# Reshaping a nanobody interface with a Microcystis DUF5615 protein

The target is a DUF5615 domain-containing protein from Microcystis: MSEWGIAKMLSFLLDEHISPTVAEQISRKRPEILIFPLITWQEGRYLADSDEIVLKAATEAQLTLVTYDQNTIPPLLCEWGEAQKSHSGVIFIDYQSIPPSNFGLLIRSLLALWDLQGKQDWTNRLVYLKPKI

The starting binder is a nanobody (VHH): EVQLVESGGRLVRTGGSLRLSCAASGSISSIVMMGWFRQAPGKEREVVALIQSYLGSAWHADFVKGRFTISRDNAKNTVYLQMNSLKPEDTAVYYCAALTLPLSLDYWGQGTQVTVSS

Numbering is sequential along each chain and follows no antibody scheme. All structures and binding effects here come from calculation, with no measurement behind them.

The site includes the target's Trp4, in a loop near its N-terminus, surrounded by binder residues Met33, Phe37, Leu50, Ala97, Leu99 and Asp106. The binder's CDR2 loop hydrogen-bonds to the backbone of target Ser27 and Ile33 and covers target Pro31 and Glu32. CDR1 meets target Phe36 on a strand, while CDR3 reaches target Trp41 and Ala61.

## Round 1: Leu50 to tyrosine

With tyrosine in place of Leu50 in CDR2, predicted binding is stronger than for the starting binder. Leucine touches only target Trp4, whereas tyrosine also reaches target Pro31 and Glu32. Nearby, binder Gln52 gains a hydrogen bond to target Ser27. The longer aromatic side chain probably helps by spanning the gap between two target loops. This variant becomes the working design.

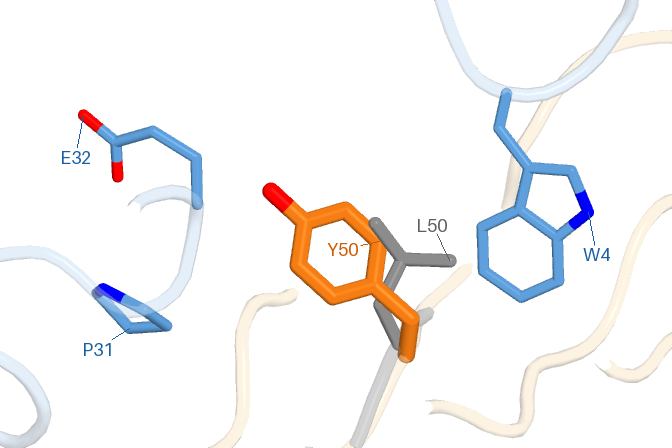
Tyrosine (orange) in place of Leu50 (gray, old binder overlaid on the new pose), with target Trp4, Pro31 and Glu32 in blue. Only one of the repeated predictions is pictured each time, with dashes for its possible hydrogen bonds; a bond that most other predictions lack is treated as absent in the text.

## Round 2: Gly35 to leucine

Leucine in place of Gly35 in CDR1 comes out behind in the prediction. Glycine only grazes target Trp4, and leucine finds no lasting target contact. Binder Ala97 also loses target Trp4, and binder Phe37 loses target Glu3, suggesting that the added bulk disturbs its neighbors. Gly35 stays.

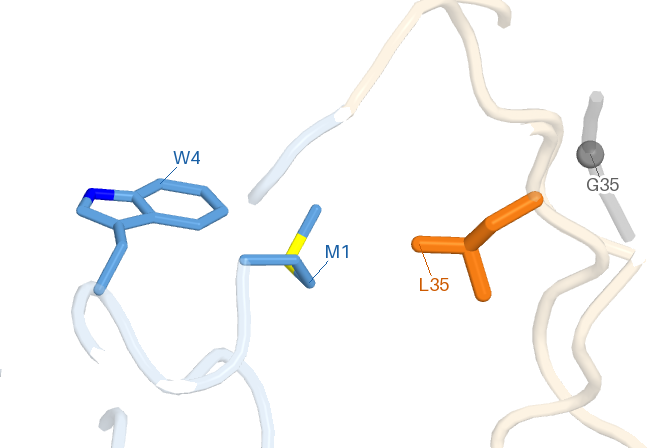
Leucine in place of Gly35, with target Met1 and Trp4.

## Round 3: Tyr54 to glutamate

Glutamate in place of Tyr54 in CDR2 leaves predicted binding about the same. Tyrosine rests against target Pro37 and Thr40 and hydrogen-bonds to the latter, while glutamate makes no persistent contact. Those interactions apparently add little net benefit. The working design keeps Tyr54.

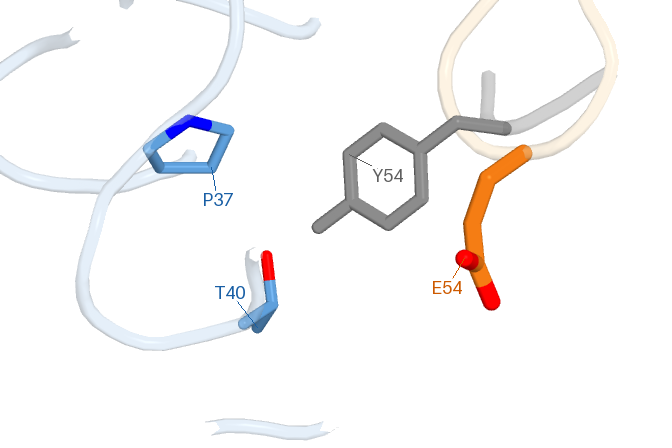
Glutamate in place of Tyr54, with target Pro37 and Thr40.

## Round 4: Leu55 to phenylalanine

Phenylalanine in place of Leu55 in CDR2 is predicted to strengthen binding greatly. Both side chains lie along the target helix at Ala23, Glu24 and Ser27, but the ring extends to target Pro37 on a strand as well. Its broad, flat face probably covers this junction better. Binder Tyr54 also gains a hydrogen bond to the backbone of target Thr40. Phe55 joins Tyr50 in the working design.

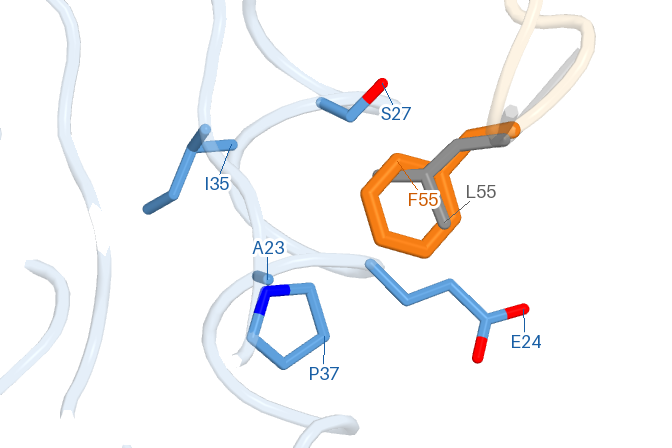
Phenylalanine in place of Leu55, with target Ala23, Glu24, Ser27 and Pro37.

## Round 5: Met33 to leucine

The calculation favors leucine in place of Met33 in CDR1. In the working design, methionine touches target Trp4 and Leu34; leucine keeps Trp4 and exchanges Leu34 for Ile6. Binder Val47 now reaches target Trp4 too. Binder Tyr50 trades its packing against target Pro31 and Glu32 for contact with Ile6 and a hydrogen bond to the Pro31 backbone. The shorter, branched leucine may let this hydrophobic cluster settle more snugly. Leu33 is carried forward.

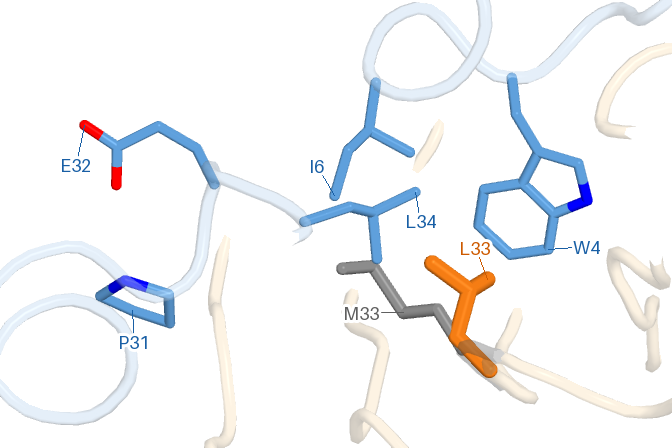
Leucine in place of Met33, with target Trp4, Ile6 and Leu34.

## Round 6: Leu33 to phenylalanine

With phenylalanine in place of the new Leu33, predicted binding is weaker. The ring retains target Trp4 and Ile6 and adds Leu34. However, binder Val47 loses target Trp4, and binder Tyr50 loses its hydrogen bond to target Pro31. Like methionine, phenylalanine reaches farther than leucine, seemingly at the expense of the surrounding fit. Leu33 remains.

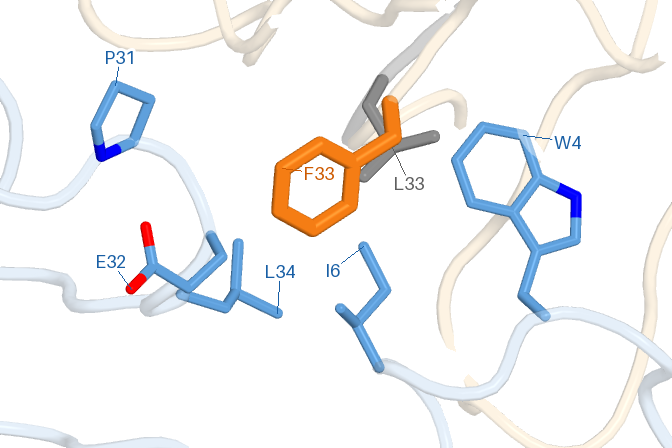
Phenylalanine in place of Leu33, with target Trp4, Ile6 and Leu34.

## Round 7: Ala97 to methionine

Methionine in place of Ala97 in CDR3 comes out far behind in the prediction. Either residue touches target Trp4, so the longer chain acquires no new partner. Binder Phe37 loses target Glu3, and the hydrogen bond from binder Tyr50 moves from the backbone of target Pro31 to that of Glu32. A likely explanation is that alanine leaves room for the tryptophan ring and methionine crowds it. Ala97 is kept.

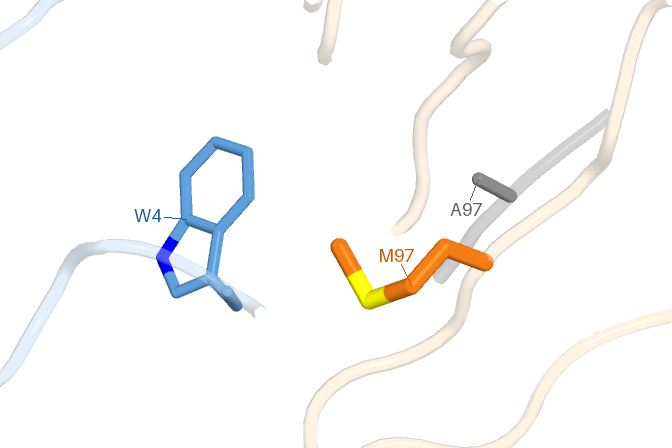
Methionine in place of Ala97, with target Trp4.

## Round 8: Phe55 to asparagine

Asparagine in place of Phe55 is strongly disfavored by the calculation. It hydrogen-bonds to target Ser27 but gives up the ring's coverage of the helix and Pro37. Next door, binder Tyr54 loses its packing against target Phe36 and Thr40. A small polar group appears to be a poor substitute for a broad nonpolar surface here, and Phe55 stays.

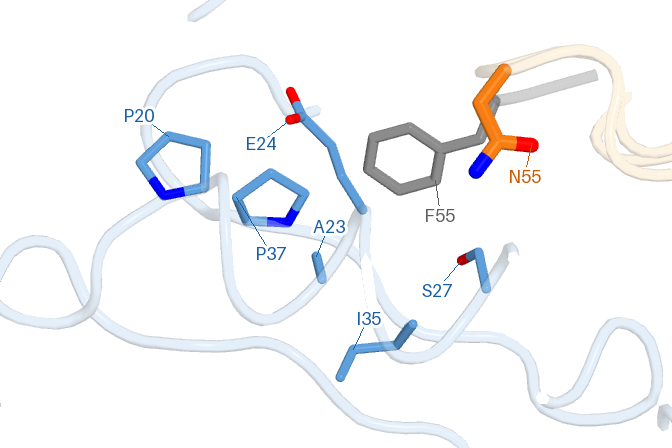
Asparagine in place of Phe55, with target Ala23, Glu24, Ser27 and Pro37.

## Round 9: Tyr54 to valine

Valine in place of Tyr54 comes out roughly level with the working design in the prediction. It keeps contact with target Phe36 but drops Pro37 and Thr40, hydrogen bonds included. Together with the glutamate result, this suggests a tolerant position, however well connected the tyrosine looks. The replacement is not adopted.

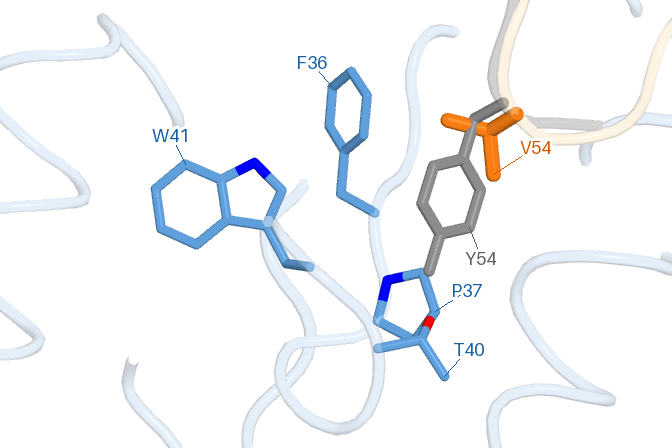
Valine in place of Tyr54, with target Phe36, Pro37 and Thr40.

## Round 10: Phe55 to isoleucine

Isoleucine in place of Phe55 makes predicted binding much weaker. It holds on to target Glu24 and Ser27 and picks up Arg28, but loses Ala23 and Pro37. Hydrophobicity alone thus seems insufficient: of the residues tried here, only phenylalanine links the helix to Pro37. The working design retains it.

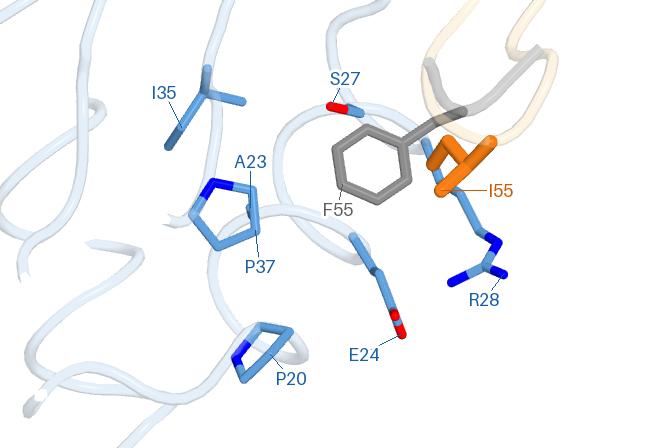
Isoleucine in place of Phe55, with target Ala23, Glu24, Ser27, Arg28 and Pro37.

## Round 11: Asp106 to threonine

Threonine in place of Asp106 in CDR3 is predicted to weaken binding sharply. In the working design, aspartate hydrogen-bonds to target Ser2 and the backbone of Glu3. Threonine bonds to target Glu3 and Trp4 instead, letting go of Ser2, and binder Leu33 loses target Ile6. The carboxylate, a good acceptor for hydroxyl and backbone NH groups, may hold the target's N-terminal segment in a more favorable position. Asp106 remains.

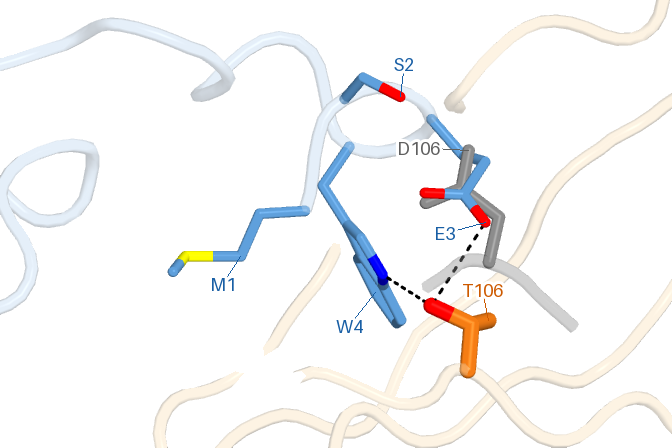
Threonine in place of Asp106, with target Met1, Ser2, Glu3 and Trp4.

## Round 12: Ala98 to methionine

The calculation disfavors methionine in place of Ala98 in CDR3. Alanine hydrogen-bonds to target Trp4 through its own backbone, whereas methionine merely brushes that residue. The larger side chain may shift the binder's main chain out of bonding position. Ala98 is kept.

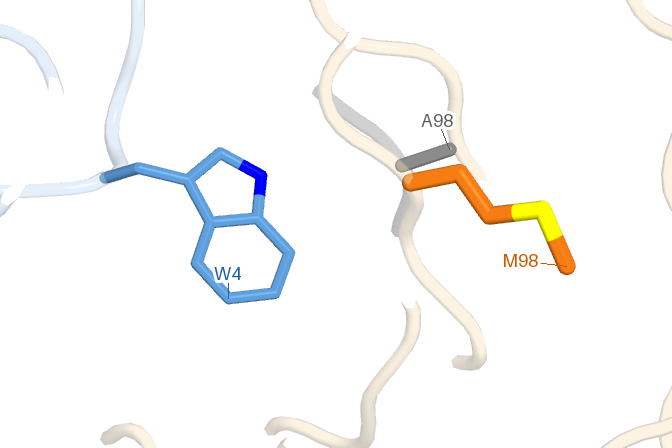
Methionine in place of Ala98, with target Trp4.

## Round 13: Leu99 to tyrosine

Tyrosine in place of Leu99 in CDR3 comes out behind in the prediction. Leucine sits against target Trp4 and Ala7; tyrosine keeps Trp4 but swaps Ala7 for Leu34. The hydrogen bonds from binder Ala98 to target Trp4 and from binder Tyr50 to target Pro31 disappear, suggesting that the ring fits only by rearranging its surroundings. Leu99 stays.

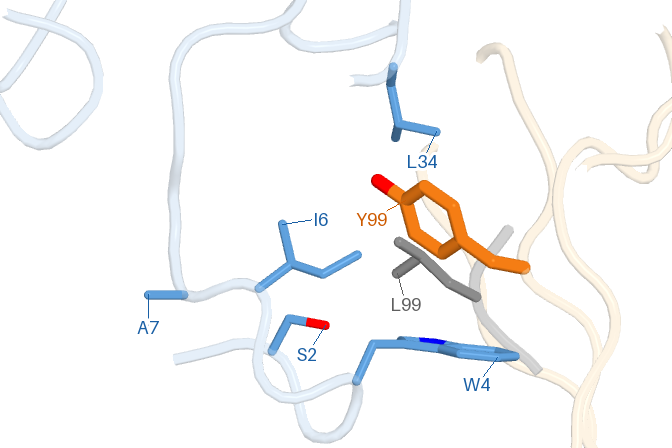
Tyrosine in place of Leu99, with target Trp4, Ala7 and Leu34.

## Round 14: Leu99 to isoleucine

With isoleucine in place of Leu99, predicted binding is weaker. It touches target Trp4 but misses Ala7, and the same hydrogen bonds from binder Ala98 and Tyr50 are lost. Since these side chains are isomers, the position of the branch probably matters. The working design is unchanged.

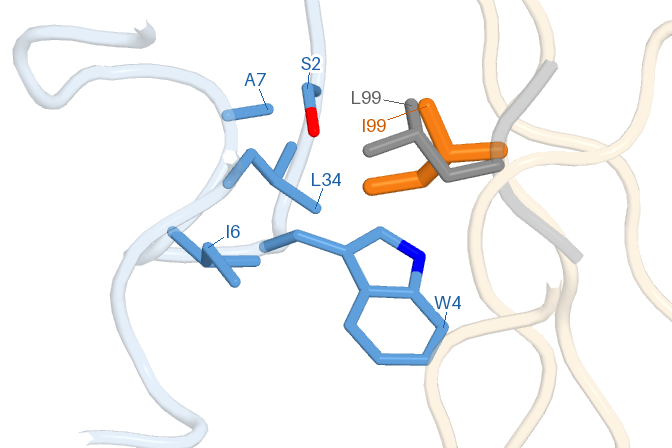
Isoleucine in place of Leu99, with target Trp4, Ile6 and Ala7.

## Round 15: Leu99 to aspartate

Aspartate in place of Leu99 is predicted to weaken binding. It stays against target Trp4 and adds a hydrogen bond to it, but loses Ala7, and a charge may be costly in these nonpolar surroundings. Every replacement tried here forfeits both target Ala7 and binder Tyr50's bond to target Pro31, which points to leucine's particular shape. Leu99 is retained.

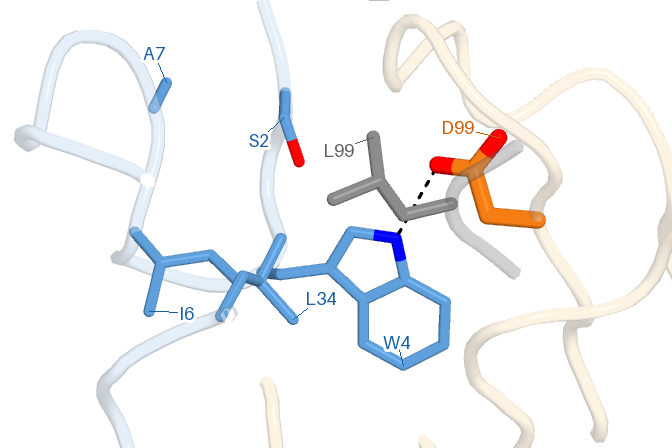
Aspartate in place of Leu99, with target Trp4, Ile6 and Ala7.

## The final design

The best design dates from round 5 and combines Leu33, Tyr50 and Phe55. Its predicted binding is far stronger than the starting binder's, and its interface is modelled with confidence.

Its sequence is: EVQLVESGGRLVRTGGSLRLSCAASGSISSIVLMGWFRQAPGKEREVVAYIQSYFGSAWHADFVKGRFTISRDNAKNTVYLQMNSLKPEDTAVYYCAALTLPLSLDYWGQGTQVTVSS

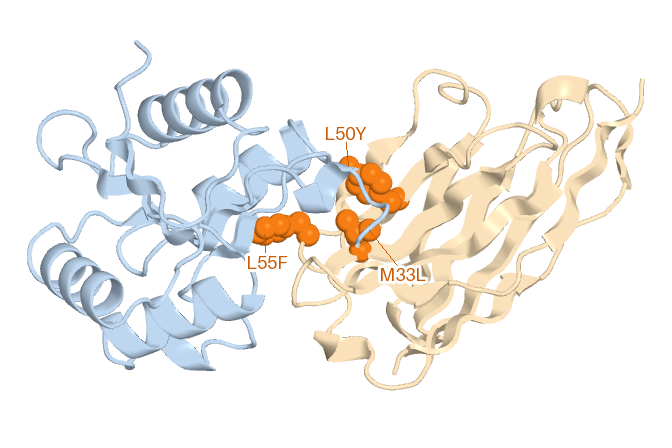
The final complex, with the target in pale blue, the binder in pale orange and the side chains that differ from the start as orange spheres.

## What this target wants from a binder

The predictions favor a closely fitted hydrophobic cradle for target Trp4 and its neighbors Ile6 and Ala7. On the binder, that means leucine at 33 and 99, tyrosine at 50, and small residues at 35, 97 and 98. Aspartate at 106 is strongly preferred over threonine beside target Ser2 and Glu3. The binder's framework also contributes in the model, with Phe37 and Val47 against target Trp4 and Arg45 forming a salt bridge to target Glu3, though these positions are untested.

At the junction of the target's helix and Pro37, the predictions strongly favor the aromatic ring of phenylalanine at binder position 55. Position 54 appears permissive, accepting glutamate or valine with little predicted change.

The calculations argue against adding bulk at binder positions 35, 97 and 98, enlarging Leu33, reshaping or charging Leu99, and giving up the ring at 55. A new contact or hydrogen bond is no assurance of stronger predicted binding when the neighboring residues lose their fit.